The surface this binder covered is a largely hydrophobic patch of helices and loops, where leucines, valines and prolines lie inside a rim of charged side chains. It belongs to an ASCH domain-containing protein from Alphaproteobacteria.

Target sequence: MNWDIRVSGGPKPPELSSLKEFCARANNKIAKLGNISQVRSIGIDEETTGLILDFIRQGEKIGTFSLPWVMEKEGQTETASGTNIILSDYYGIPQLIVKLKKPFLKTFGTLGPQETALDGPPVRDIKVWKPLHFEYWNGLLDEYGKRCSDDMPVIVEPFKLIFDDMN

The starting design was a three-helix minibinder of 63 residues: MSSEEAFDEMFKFLEEKLKNADPEEKEKLLKILRYILAILKAIPDASKYVRKFREVIKKYLGR

Predicted structure:
């Protein structure tokens, strides 16, 4: 099986054996669980990763955002609606499975409160969301010779939590 | 708009919410501000705003 592993920056990539064991536990608990081939990290460092995973566990963060400019440079394709995605923690330990709802394309300049409401409560307000993501994404884009701007494409990825290994 | 201007607007927005908050809402907002601080510390190009943001939090801790 070829895993689609989208873990970069500070978080540690998962070990394949940990992914296999995690999927086995999820399939034992959830009937008719679909194929699982994608893994992502979330957050920047240990503290933010832990906090964001907890928002997802609590149903308070129900979506994320991907950048086509980064995906192109990393050889990644758009994730299809209905895809099950493993979210791993800062140490590479699989923690959650989310099922992607219908993703849609915006630009940074056209993102509004309806899209930022998918994010966790601390950053949900657009007056908080945009300055933080502008800096985060500029830092991420620097190695690719790009800058966050109002015209930058952003894929909005609503999702639903379907498996929490801790519960 | 420059990064500095955008963060100044964010800080003004958060400060206005704190000024008008009752004690219960203030407690919730302070938890939110501590999480935003964690993000600012984690984003290299935003870490320079940490001191300014801590000043906002300190002003409204209710000490």
């Amino acid at each position: 099986m070829n895993w689609d592993i989208r873990v970069s920056g500070g978080p540690k990539p998962p070990e394949l054996s940990s992914l296999k064991e995690f999927c086995a536990r999820a399939n034992n608990k959830i009937a008719k669980l679909g194929n699982i081939s994608q893994v992502r990290s979330i957050g920047i460092d240990e503290e933010t990763t832990g906090l964001i995973l907890d928002f997802i566990r609590q149903g308070e963060k129900i979506g994320t955002f991907s950048l086509p400019w980064v995906m192109e440079k990393e050889g990644q394709t758009e994730t299809a609606s209905g895809t099950n995605i493993i979210l791993s923690d800062y140490y590479g330990i699989p923690q959650l499975i989310v099922k992607l709802k219908k993703p849609f394309l915006k630009t940074f300049g056209t993102l509004g409160p309806q899209e930022t409401a998918l994010d966790g409560p601390p950053v949900r307000d657009i007056k908080v969301w945009k300055p933080l993501h502008f800096e985060y994404w500029n830092g991420l884009l620097d190695e690719y010779g790009k800058r966050c701007s109002d015209d930058m494409p952003v894929i909005v990825e609503p999702f639903k939590l379907i498996f929490d290994d801790m519960n | 708009m420059s990064s500095e201007e955008a963060f100044d607007e964010m800080f003004k927005f958060l400060e206005e919410k704190l000024k008008n908050a009752d004690p219960e809402e203030k407690e919730k907002l302070l938890k939110i501000l501590r999480y935003i601080l964690a993000i600012l510390k984690a984003i290299p190009d935003a870490s320079k705003y940490v001191r300014k943001f801590r000043e906002v939090i300190k002003k409204y801790l209710g000490r």

Every structure and outcome here is a computed prediction, and none has been tested at the bench.

At the start, the binder's first helix laid F7, M10 and F13 along the target's stretch from D125 to E135. Its second helix set Y35 among the target's L51, I52, F55, P122 and V123. Each new design was made from the incumbent, the best design so far.

Seemingly, the F7->Y + Y35->W design had far lower predicted affinity than the start. The binder's F7 had rested against the target's P131, L132 and E135, and no reliable binding arrangement emerged for the variant. An added hydroxyl at position 7 or a bulkier ring at 35 may have fitted poorly.

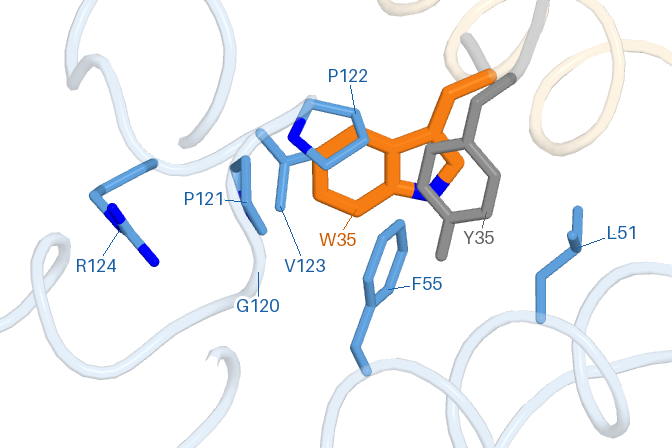
Y35->W laid onto the earlier pose near the target's L51, F55 and P122, with the old side chain gray, the new one orange and target residues blue. Only one of the repeated predictions is pictured each time, with dashes for its possible hydrogen bonds; some don't hold up in repeat predictions, and the text doesn't count them.

With F13->V, the binder was predicted to hold the target far less tightly. The phenylalanine had spanned the target's D125, K127 and V128, and without it the binder could not be placed with confidence. Valine's shorter reach probably removed support that this version of the interface needed.

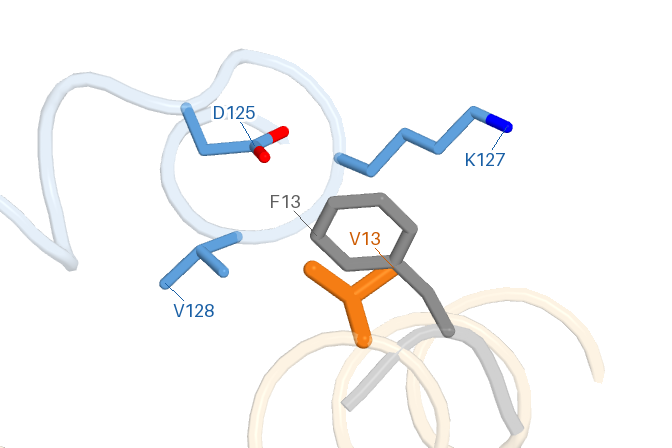
F13->V beside the target's D125, K127 and V128.

Next came A46->M, and the result was a looser binder in the prediction. In the loop after helix 2, methionine touched the target's E135 just as alanine had, while the binder's I43 lost the target's I44. The extra bulk found no new partner and may have nudged the loop.

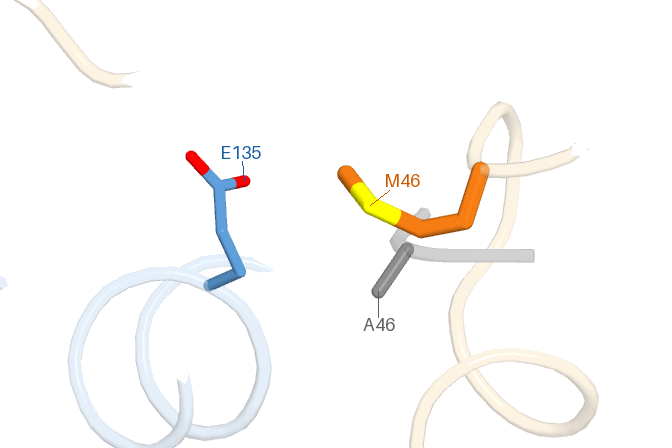
A46->M beside the target's E135.

For A6->R + I39->V, computed affinity was higher, making this the new incumbent. On helix 1, arginine kept alanine's contact with the target's P131, reached F134 and formed a salt bridge with D150. On helix 2, the smaller valine still met the target's L132, though the binder's L14 drew away from the target's V128. Arginine's long, charged side chain is a plausible source of the gain, but neither change was tried alone.

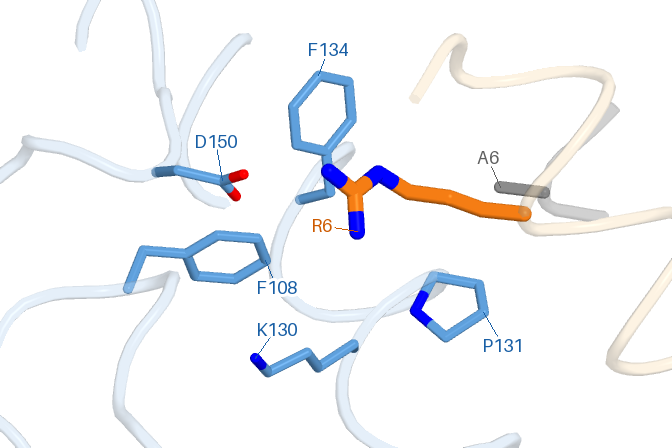
A6->R with the target's P131, F134 and D150.

With M10->H + F13->P, modelled binding was far weaker, and no dependable complex formed. The binder's M10 had covered the target's V128 and P131, next to the stretch covered by its F13. Histidine is more polar than methionine and proline interrupts a helix's backbone hydrogen bonds, so either could have spoiled this face of helix 1.

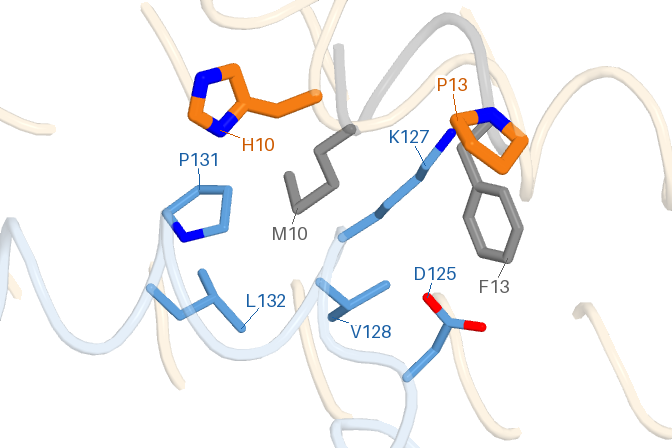
M10->H + F13->P laid onto the earlier pose near the target's K127, V128 and P131.

The L14->V + A38->E design came out as a looser predicted binder than the incumbent. On helix 1, position 14 lost its faint touch on the target's V128. On helix 2, alanine had sat against the target's E47, and the glutamate now lay near the target's D45. Repulsion from this acidic edge is a likely contributor.

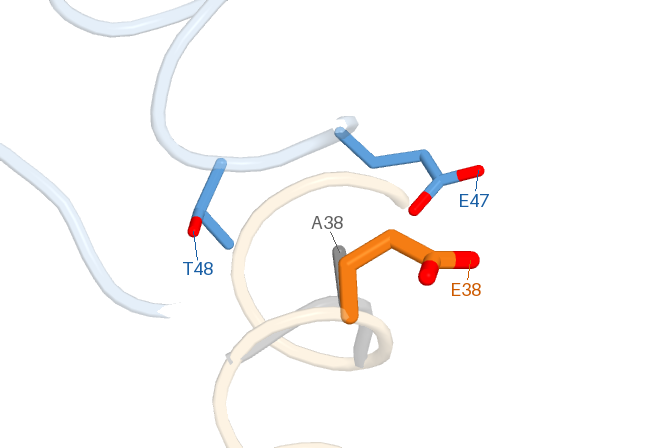
A38->E beside the target's E47 and T48.

The expected affinity of F7->E + I32->V + D45->R was far lower. The binder's F7 had met the target's P131, L132 and E135, its I32 had touched the target's P122, and its D45 had sat near the like charge of the target's E135. The variant had no trustworthy placement. Putting a charge where a ring had covered nonpolar surface is a natural suspect, though the changes cannot be separated.

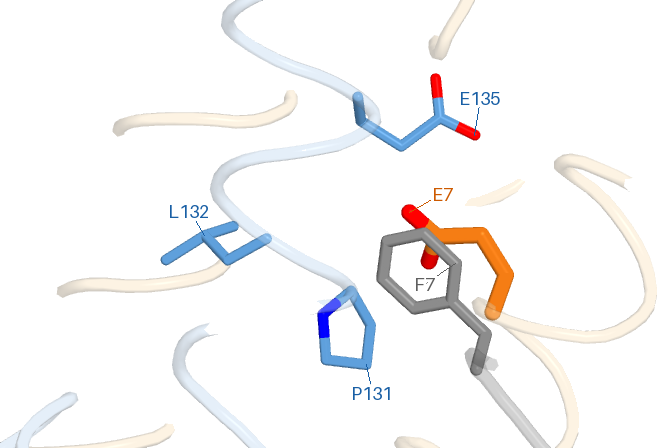
F7->E with the target's P131, L132 and E135.

With F13->V + I43->M, the binder appeared far weaker in the prediction. Valine retained only the target's K127, giving up D125 and V128, while the loop methionine kept the target's E135 and Y136 but lost I44. A new salt bridge from the binder's K17 to the target's D125 apparently could not offset the thinner packing.

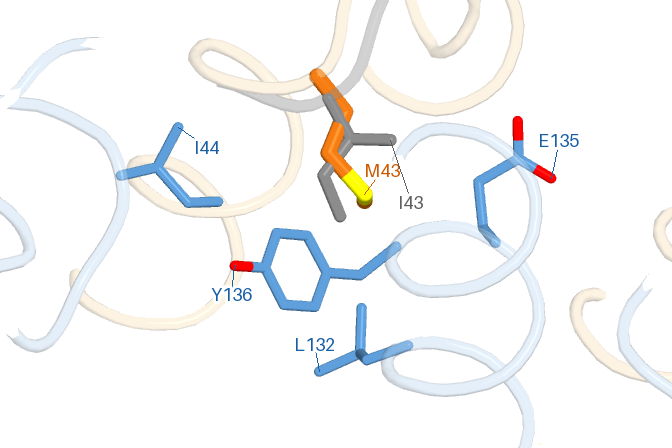
I43->M among the target's I44, L132, E135 and Y136.

Then came M10->Y + Y35->M + D45->Q, predicted to be a far looser binder. It put a rigid ring where methionine had fitted against the target's V128 and P131, and removed the ring between the target's L51 and P122. No credible arrangement resulted, so any relief from removing the charge near the target's E135 could not be judged.

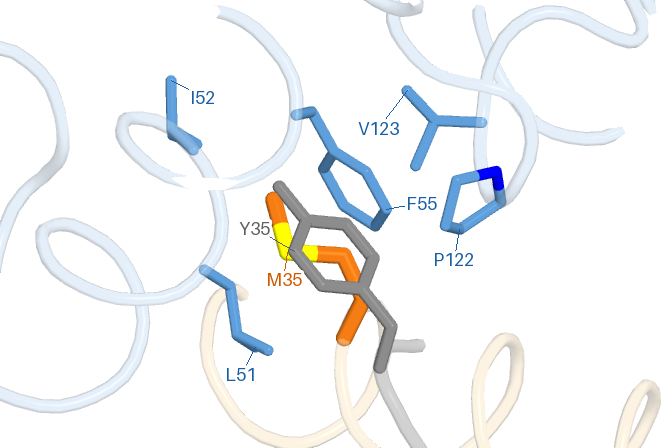
Y35->M among the target's L51, I52, F55, P122 and V123.

For A38->G + P44->K, modelled affinity was lower than the incumbent's. Glycine gave up alanine's contact with the target's E47 and only grazed its D45 and T48. The loop lysine reached the target's D142 for a salt bridge where proline had had no steady partner, but the binder's I43 lost the target's I44. Both changes free the backbone, which may have been costly here.

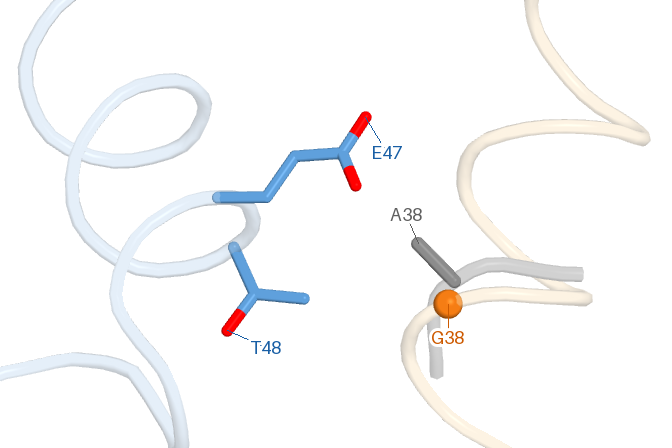
A38->G beside the target's E47 and T48.

With I32->N, the binder was predicted to grip more tightly, and it became the incumbent. Asparagine on helix 2 lay against the target's P122, as isoleucine had. The binder's L14 regained the target's V128, while its A46 left the target's E135. A polar side chain may suit the edge of the target's proline loop, but the contacts do not settle why.

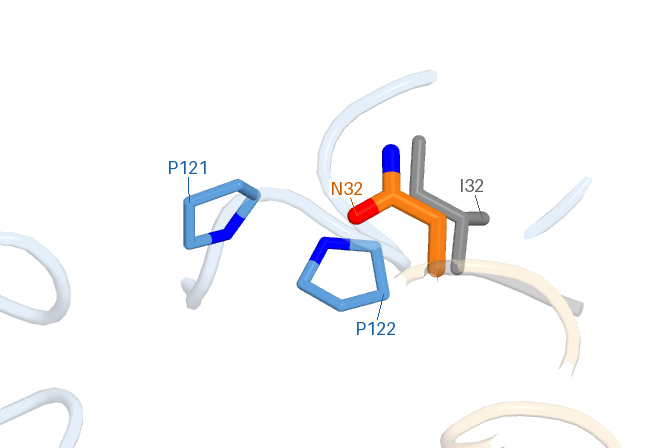
I32->N beside the target's P121 and P122.

The next design, K31->R + F53->L, was a tighter computed binder and took over as incumbent. Neither position, on helices 2 and 3 respectively, touched the target steadily before or after. Elsewhere, the binder's Y35 gained the target's T48 and its F7 lost the target's L132. The benefit may have been indirect, through how the helices settled together.

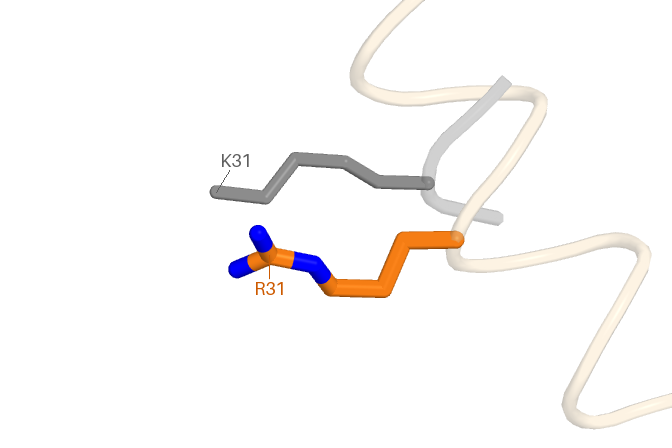
K31->R, with no target residue close enough to draw.

Predicted affinity rose with F13->V + E27->K + A38->G, and all three changes were carried forward. Valine again held only the target's K127, position 27 stayed clear of the target, and position 38 only brushed it before and after. However, the binder's R31 now lay across the target's L51 and F55, and its N32 reached the target's P121, while its R6 lost the bridge to the target's D150. Both F13->V and A38->G had featured in losing designs. Perhaps the revised helix 2 now bore more of the load, making the ring at 13 dispensable.

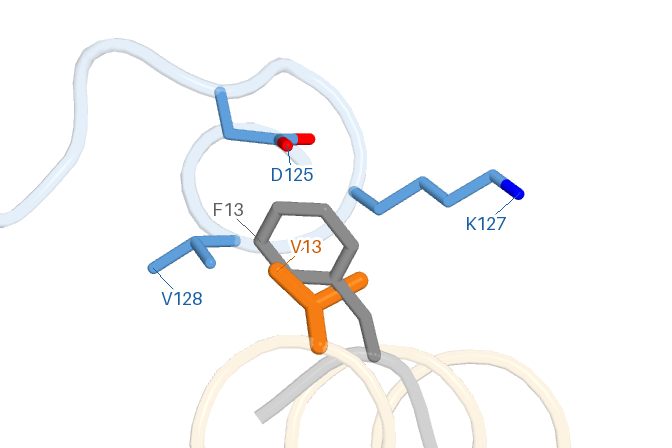
F13->V near the target's D125, K127 and V128.

With K52->R, the binder was expected to hold about as tightly, so the incumbent stayed. This helix 3 position kept its positive charge and had no lasting target contact in either form.

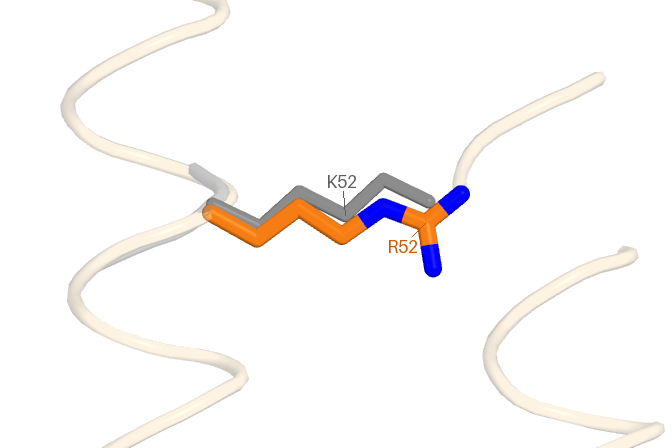
K52->R, with no target residue near enough to show.

The R6->S + D8->N design was about as tight a predicted binder as the incumbent and was not kept. Serine preserved the contact with the target's P131, and position 8 remained off the interface. Having already lost its salt bridge, arginine probably had little left to give up.

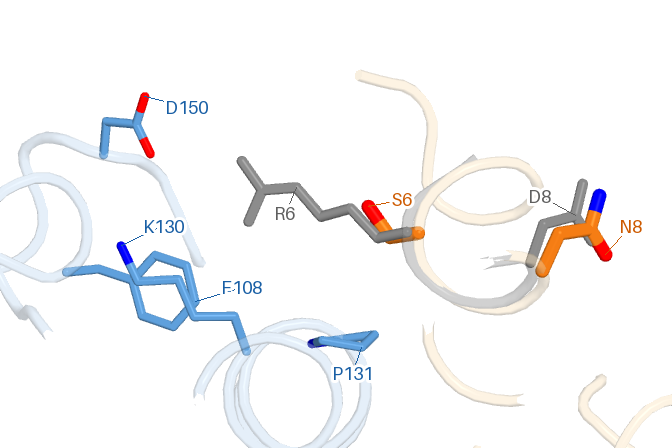
R6->S + D8->N with the target's K130, P131 and D150.

For P44->K alone, computed affinity was about the same, leaving the incumbent in place. Proline had by now come to touch the target's G139, whereas lysine found no steady partner. The salt bridge from the binder's R34 to the target's E47 also disappeared, suggesting that neither contact was decisive.

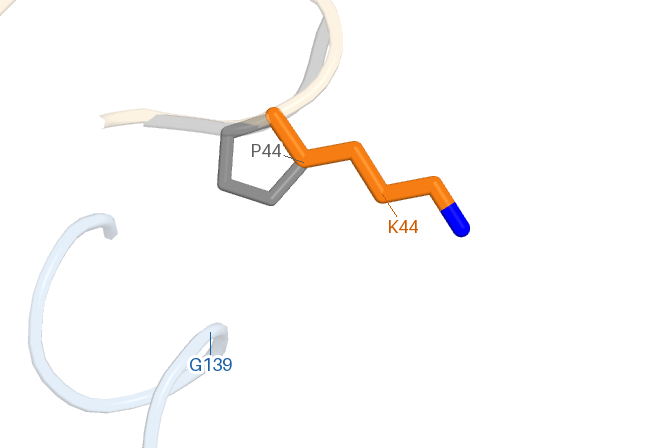
P44->K beside the target's G139.

With S3->V + L14->I, modelled binding was about as tight, and the incumbent again stood. Valine traded serine's hydrogen bond to the target's E135 for simple packing, and position 14 lost a glancing contact with the target's V128. A new salt bridge from the binder's R6 to the target's E135 may have compensated.

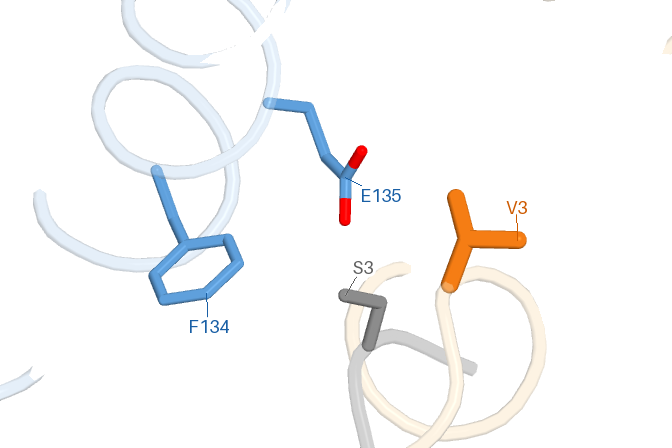
S3->V beside the target's F134 and E135.

Next was R6->L + Y35->R, a far looser binder by prediction. Leucine kept the target's P131 and added F134. But where tyrosine had touched the target's T48, L51, I52, P122 and V123, arginine met only P122, and the binder's R31 lost the target's L51 and F55. A flexible, charged side chain was probably a poor filling for this mostly nonpolar pocket.

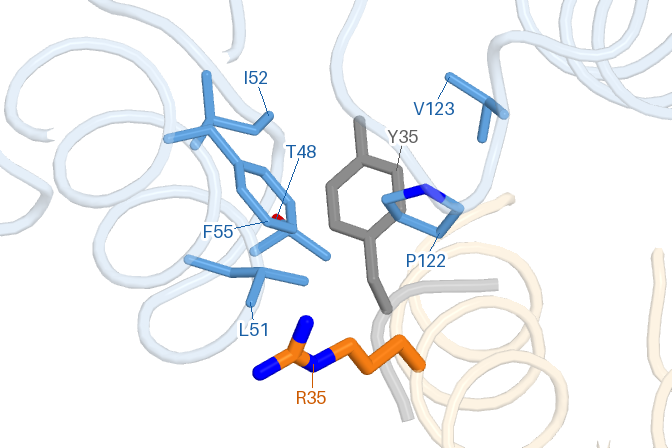
Y35->R among the target's T48, L51, I52, P122 and V123.

The best design overall carried A6->R + F13->V + E27->K + K31->R + I32->N + A38->G + I39->V + F53->L. It was predicted to bind far better than the start, with a confidently modelled interface.

Final sequence: MSSEERFDEMFKVLEEKLKNADPEEKKKLLRNLRYILGVLKAIPDASKYVRKLREVIKKYLGR

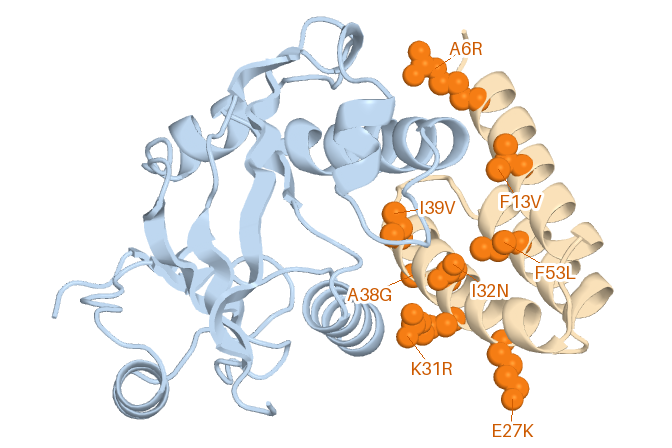
The whole final complex, with the target pale blue, the binder pale orange and the side chains that differ from the start as orange spheres.

The predictions favor a binder with tyrosine at 35, between the target's L51 and P122, and with phenylalanine at 7 and methionine at 10 over the target's helix around P131. Every design that replaced one of these fared far worse, although always alongside other changes. Nonpolar residues at binder positions 36, 39 and 40 cover the target's L132, and those at 42 and 43 meet its I44 and Y136.

Around that core, the predictions favor asparagine at binder position 32, the only gain traced to a single change, and accommodate arginine at 31, which can lie on the target's L51 and F55 while pairing with its E60. Binder position 13 seemed to need its ring until other positions had changed, whereas 3, 6, 8, 44 and 52 tolerated substitutions in the best design. The changes to avoid appear to be charge at 7 or 35, an acid at 38 facing the target's acidic edge, proline within helix 1 and extra bulk at 46.